# A nanobody against PilT, side chain by side chain

The surface this nanobody covered on the twitching motility protein PilT from Brachybacterium was a patchwork of helices, loops and strand, with hydrophobic side chains lying among charged ones.

Target sequence: MELLVDTHVLIWGMAQPDRLSTAAADAFPDSDVAVLVSAASAWELATKVRIGKLPGGESLVLDYARNLERWLARELPVSSADALLAGTLSWTHRDPFDRMLAAQALRRGCALVSSDRVFDQVGGVHRIW

Starting nanobody: EVKLVESGGGLVQPGGSLRLSCAASGFTVSRANMGWYRQTPGKQRDLVADITDSGSTWYGDSVKGRFTISRDNTKNTVYLQMNSLKPEDTAVYYCAARRRPFSLTLYWGQGTQVTVSS

The two are predicted to dock like this:
Amino acid sequence: MELLVDTHVLIWGMAQPDRLSTAAADAFPDSDVAVLVSAASAWELATKVRIGKLPGGESLVLDYARNLERWLARELPVSSADALLAGTLSWTHRDPFDRMLAAQALRRGCALVSSDRVFDQVGGVHRIW
Amino acid sequence: EVKLVESGGGLVQPGGSLRLSCAASGFTVSRANMGWYRQTPGKQRDLVADITDSGSTWYGDSVKGRFTISRDNTKNTVYLQMNSLKPEDTAVYYCAARRRPFSLTLYWGQGTQVTVSS
């Protein structure tokens, strides 16, 4: 089974694991799952640090690859097929990072770990929280 | 059942060497992030070194160049080679494992005492 995490779950898993829901926390520790982190989440993280919306997050950007390995997560690269689906989804939600995560979850057939209920509006996306 | 058993601690003179072993059962060390921590009385456990599933290693500044973490996948065991030991290295050393991505739980061994005395 594969799980794709959203950017907030990535940040919380690395820095503030107490903020994960019971269901999300239970999905990670006791199952034989692969955890994927989109390259789009790296972009969102770096953007939040640059614009001042993630105070103290500079080390998360600088040490990103090592932190991903330390937490036993794997990067999911963004393909043009992912990007084309993200751009064309019949979904009124405009956030490009969320649209990319939804597209990748659909194309890969993985569940999305996210507290954001907006993903429930996308048919075929299985959200865990 | 996950179990970690440390061994190899003891009394050693300054400048000496010790090799700690952490034998794991209930999971495969090559699929985990394995780490060594140490604790002196009255202080929190400090990360000394870790090794990821890909084999990438990290060392705390106070031990870099003197300590080496390694693993033997055939024995399901992680090692800490400690060279050029100093009195300030005296502590209980714990093996720890992160078995699952983003796991809130680290699994700990019982600890092994390392004493460096002049």

All structures and binding outcomes here were computed, and none was measured. Residues are numbered sequentially along each chain, without an antibody numbering scheme. Every replacement was in the nanobody, and each variant was compared with the template, the best design up to that point.

## The CDR3 loop

R100K exchanged one basic side chain for another. The starting design could not be placed reliably on PilT, so R100 had no assignable partners. With this replacement, predicted binding was essentially untouched. The variant's placement was also uncertain, and arginine stayed.

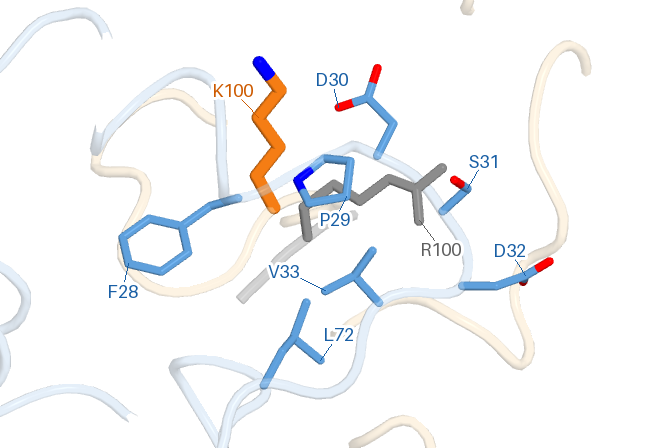
R100K, with the old side chain in gray, the new one in orange, and target residues including F28, P29 and D30 in blue. Throughout, dashed lines are the polar contacts of just the one model drawn; the text goes by what most predictions agree on, which may be fewer bonds.

F102V swapped an aromatic ring, its contacts likewise unknown, for a small branched side chain. The mutant was expected to bind less avidly than the template. No dependable complex emerged to explain this, though the loss of hydrophobic surface is a plausible cause.

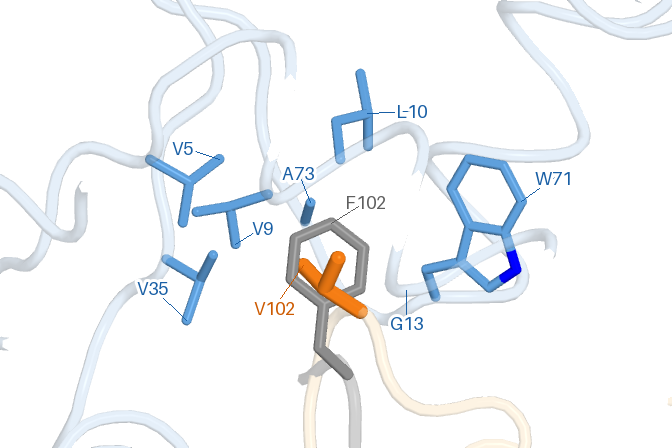
F102V among target residues including L10, G13, V35 and W71.

## CDR2 and the charged helix

T52Y put a large aromatic residue in place of a CDR2 threonine, again without known partners. In this variant, predicted recognition of PilT was better, and it became the template. There was now a credible complex, in which Y52 hydrogen-bonded to target R66 and lay against target E69 and R70. Tyrosine probably suited this helix because its ring could rest on the aliphatic stems of long charged side chains while its hydroxyl found a polar partner.

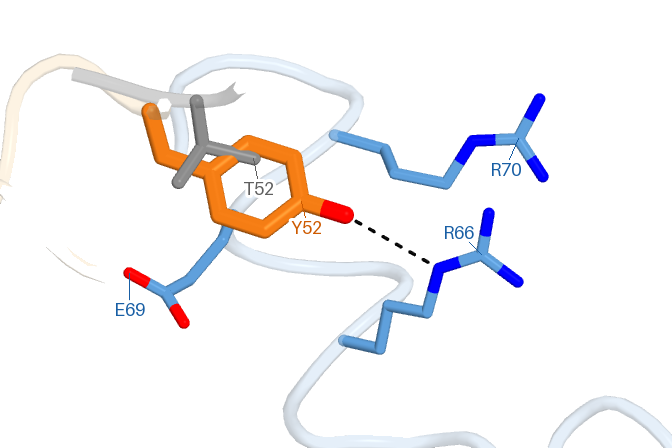
T52Y beside target R66, E69 and R70.

## Charged residues in CDR3 and CDR2

R99L removed a CDR3 arginine that leaned on target D30 and formed a salt bridge with it. If this replacement were made, binding would be expected to stay about the same, so the template was kept. Leucine only grazed target L72. Binder L104 gained contact with target W71, while binder R31, R100 and P101 lost interactions with target D32, D30 and F28, respectively. The R99 salt bridge seemed dispensable.

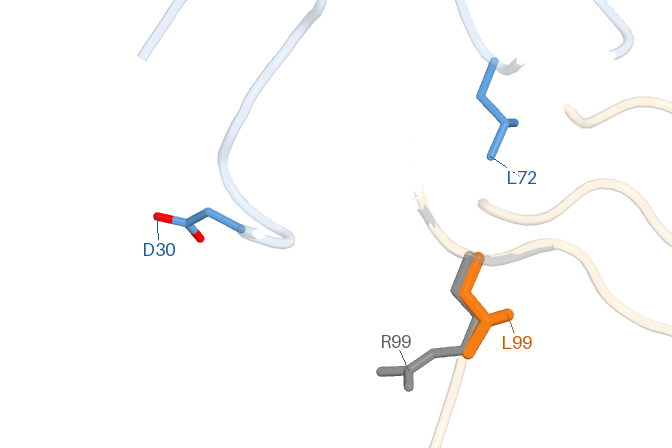
R99L with target D30 and L72.

D50Q neutralized and lengthened a CDR2 aspartate that just brushed target R66. The mutant was predicted to bind far less avidly than the template, and had no reliable placement. So slight a contact hardly explains the loss, although the negative charge may have complemented the target's nearby arginines.

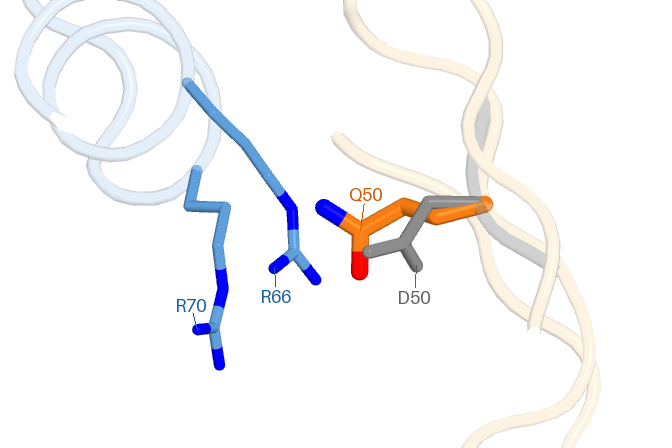
D50Q laid onto the template's pose, with target R66 and R70.

R99Y put an aromatic ring in place of the arginine paired with target D30. Modelled recognition was far poorer in this variant, with no convincing binding geometry. Since leucine had been tolerated, the lost charge was an unlikely culprit; more probably the loop could not accommodate the broad, rigid ring.

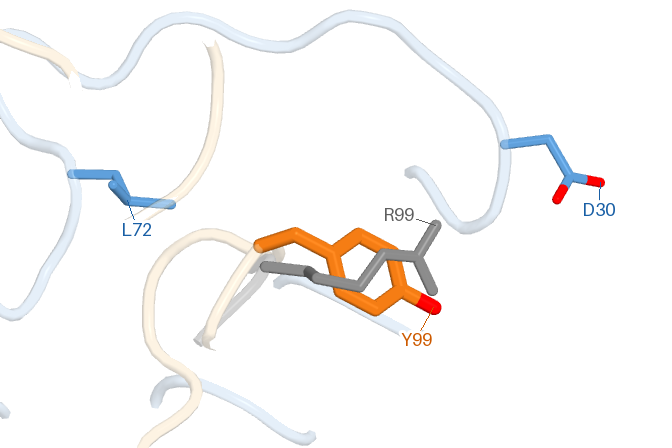
R99Y with target D30 and L72.

## The rings at positions 52 and 101

Y52Q substituted a flexible amide for the tyrosine lying across target R66, E69 and R70. Were it made, binding would be expected to suffer severely. The nanobody no longer settled into a trustworthy orientation, suggesting that hydrogen-bonding ability alone could not stand in for the ring.

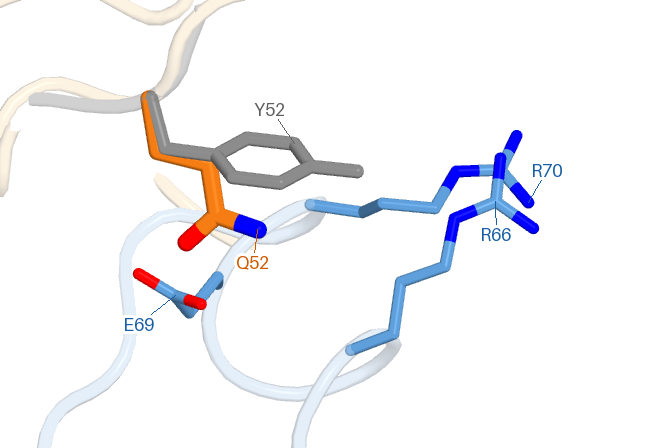
Y52Q laid onto the template's pose, with target R66, E69 and R70.

P101I replaced the CDR3 proline nestled against target F28, V35 and L72. The mutant was predicted to bind much less avidly, and its position on PilT was unresolved. Hydrophobicity was apparently insufficient here; proline's compact shape or its restraint on the backbone may have mattered.

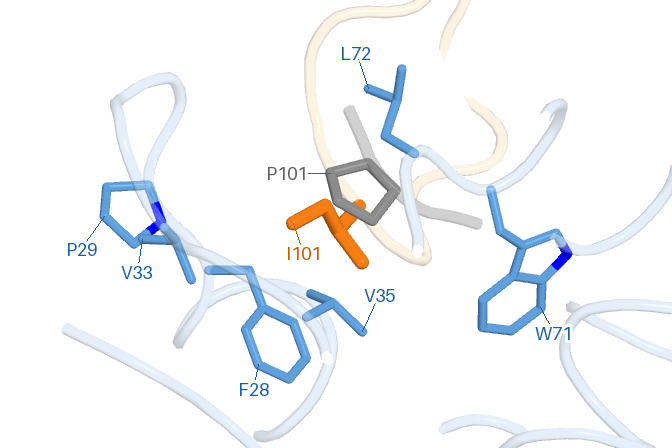
P101I near target residues including F28, V35 and L72.

P101R brought a long, charged side chain to the same hydrophobic site. Computed recognition was far poorer in this variant, again without a well-defined complex. Like isoleucine, arginine added bulk and freed the backbone, either of which could have disturbed the loop.

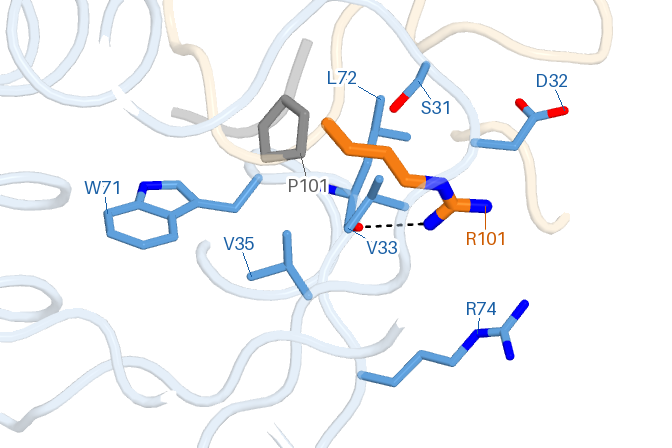
P101R near target residues including D32, V35 and L72.

## CDR1 at the end of the helix

N33V removed a CDR1 asparagine that hydrogen-bonded to the backbone of target E69 and R70 and touched target L72. With this replacement, predicted binding improved, and T52Y+N33V became the template. The valine sat against target R70 and L72. Elsewhere, binder R31 lost its salt bridge to target D32, binder R99 eased away from target D30, and binder D53 came close to the similarly charged target E69. A snug nonpolar fit apparently outweighed these costs and the lost hydrogen bonds.

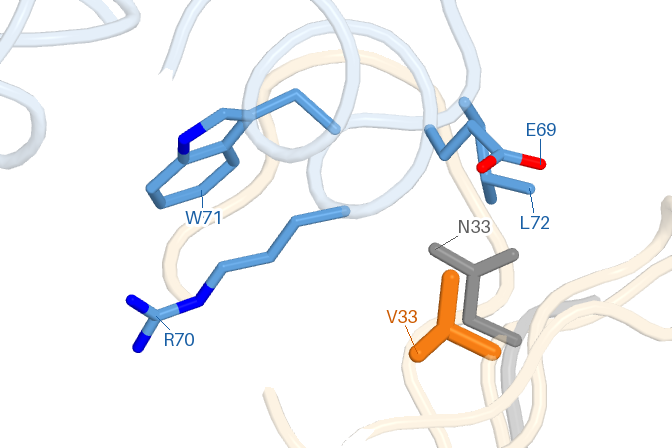
N33V with target E69, R70, W71 and L72.

## Contacts across the three loops

Y52N put a short amide in place of the tyrosine, which still hydrogen-bonded to target R66 and covered target R66, E69 and R70. The mutant was expected to bind far less avidly than the template, and could not be positioned with confidence. Threonine, glutamine and asparagine had now all fallen short, pointing to tyrosine's reach and flat surface as the likely advantage.

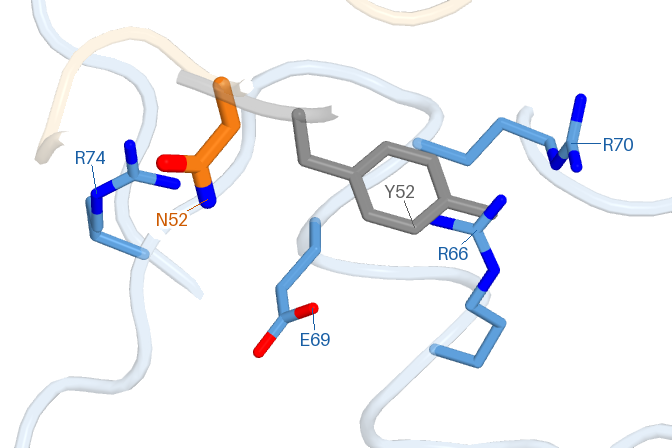
Y52N with target R66, E69, R70 and R74.

P101R was also made in the current template, where the proline contacted target V35 and L72. Predicted recognition was far poorer in this variant. This time there was a complex to inspect: arginine hydrogen-bonded to the backbone of target S31 and V33 and touched target S31, V35 and L72. Binder R31 paired with target D32 and binder L104 reached target W71, but binder R98 lost its hold on the target's R70 backbone and on W71. Proline may therefore have served to position its neighbours in CDR3.

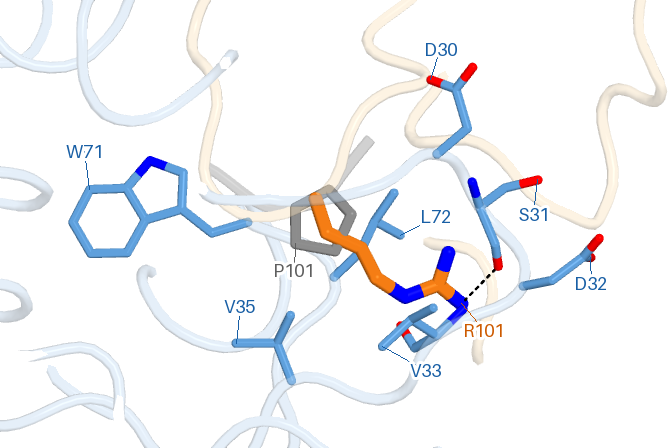
P101R with target residues including S31, V33, V35 and L72.

S54E replaced a CDR2 serine that hydrogen-bonded to target E69. If it were made, binding would be expected to be badly compromised. No reliable arrangement emerged, but exchanging a small hydrogen-bond donor for a carboxylate next to another carboxylate would probably cause repulsion.

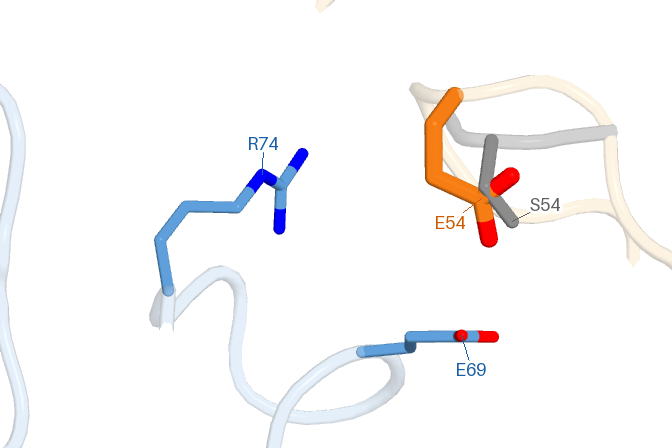
S54E with target E69 and R74.

W58E exchanged the CDR2 tryptophan resting on target R66 for an acid. The mutant was predicted to bind far less avidly, even though glutamate kept that contact and formed salt bridges with target R66 and R70. Binder L104 also gained target W71, and binder D53 drew away from target E69, but binder Y52 lost its hydrogen bond to target R66. Salt bridges carry a desolvation cost, and these presumably could not repay the loss of the broad indole face.

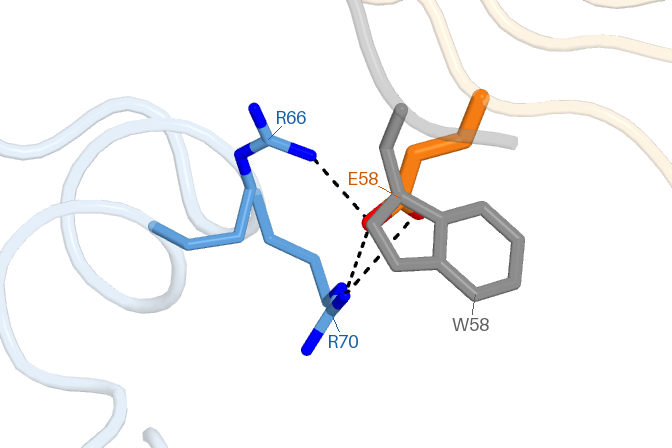
W58E with target R66 and R70.

V33I added one carbon to the binder valine seated against target R70 and L72. In this variant, modelled recognition was poorer. Isoleucine kept both partners, but binder Y52 lost its hydrogen bond and packing with target R66. Binder R31 met target D32 while nearing the positive target R74, and binder S56 hydrogen-bonded to target E69 as binder D53 left it. The extra bulk may have nudged the neighbouring loops out of register.

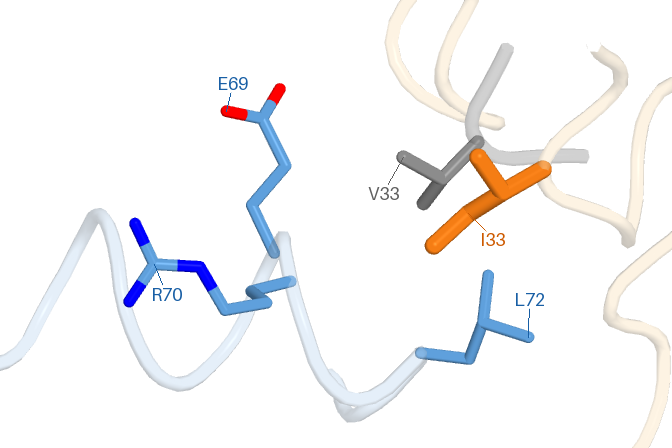
V33I with target E69, R70 and L72.

## The flanks of CDR3

R99L was made in a background where the arginine only skimmed target D30, S31 and L72. With this replacement, predicted binding was about the same, and the template stood. Leucine made just a glancing contact with target L72, consistent with a peripheral position.

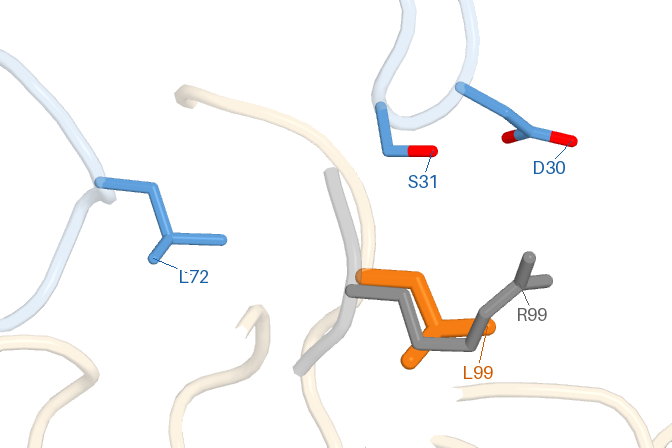
R99L with target D30, S31 and L72.

L104N put a small amide in place of a leucine lying against target P17 and D18. The mutant was expected to bind more avidly than the template, and the replacement was kept. Asparagine retained only the contact with target P17, while binder R31 regained its salt bridge to target D32. A polar residue may have been more comfortable beside the acidic target D18, though the local contacts did not establish why.

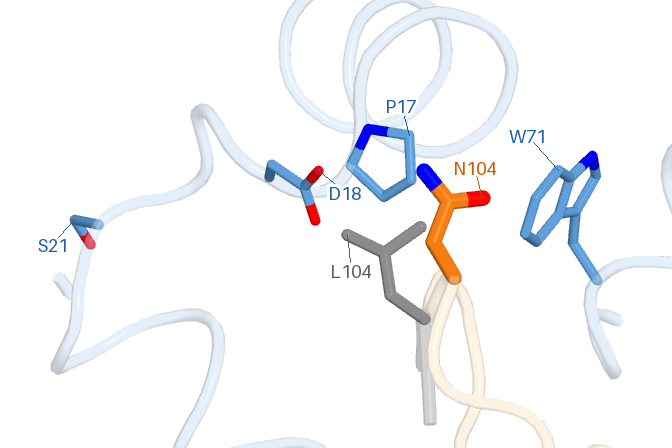
L104N with target P17, D18, S21 and W71.

## The interface as a whole

The best design was T52Y+N33V+L104N. It ranked far above the start in predicted binding, although its modelled interface was only moderately confident.

Final nanobody: EVKLVESGGGLVQPGGSLRLSCAASGFTVSRAVMGWYRQTPGKQRDLVADIYDSGSTWYGDSVKGRFTISRDNTKNTVYLQMNSLKPEDTAVYYCAARRRPFSNTLYWGQGTQVTVSS

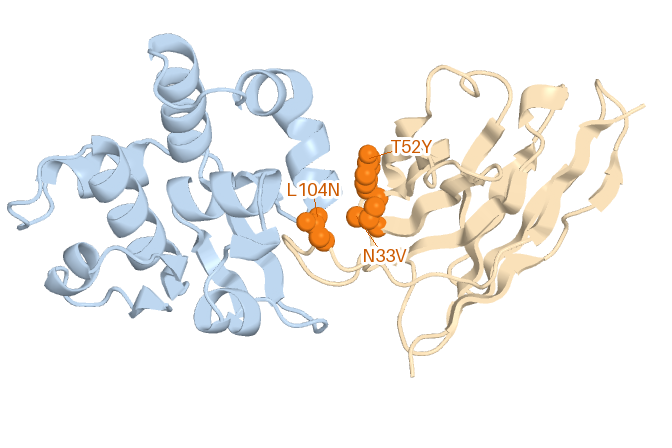
The final complex, with PilT in pale blue, the nanobody in pale orange, and the side chains of T52Y+N33V+L104N as orange spheres.

Along the target helix bearing R66, E69 and R70, the predictions favor aromatic cover from binder Y52 and W58, supported by D50 and a small hydrogen-bond donor at 54. At binder position 33, facing target R70 and L72, they favor a compact hydrophobe, valine over both asparagine and isoleucine.

In CDR3 they favor keeping P101 and F102 on the target's hydrophobic patch. In the final model, binder F102 contacted target L10, G13, F28, V35, W71 and A73 and shared a main-chain hydrogen bond with that tryptophan. Binder R98 and R100 held the backbone of target R70 and F28, respectively, with R100 also paired to target D30. Toward the edges of the loop, asparagine is preferred to leucine at 104, and either arginine or leucine serves at 99.

The predictions argue against amides at binder positions 50 and 52, glutamate at 54 or 58, tyrosine at 99, bulky substitutes for P101 and a smaller residue at 102. On this surface, added salt bridges and hydrogen bonds appear to be poor compensation for a ring that already fits.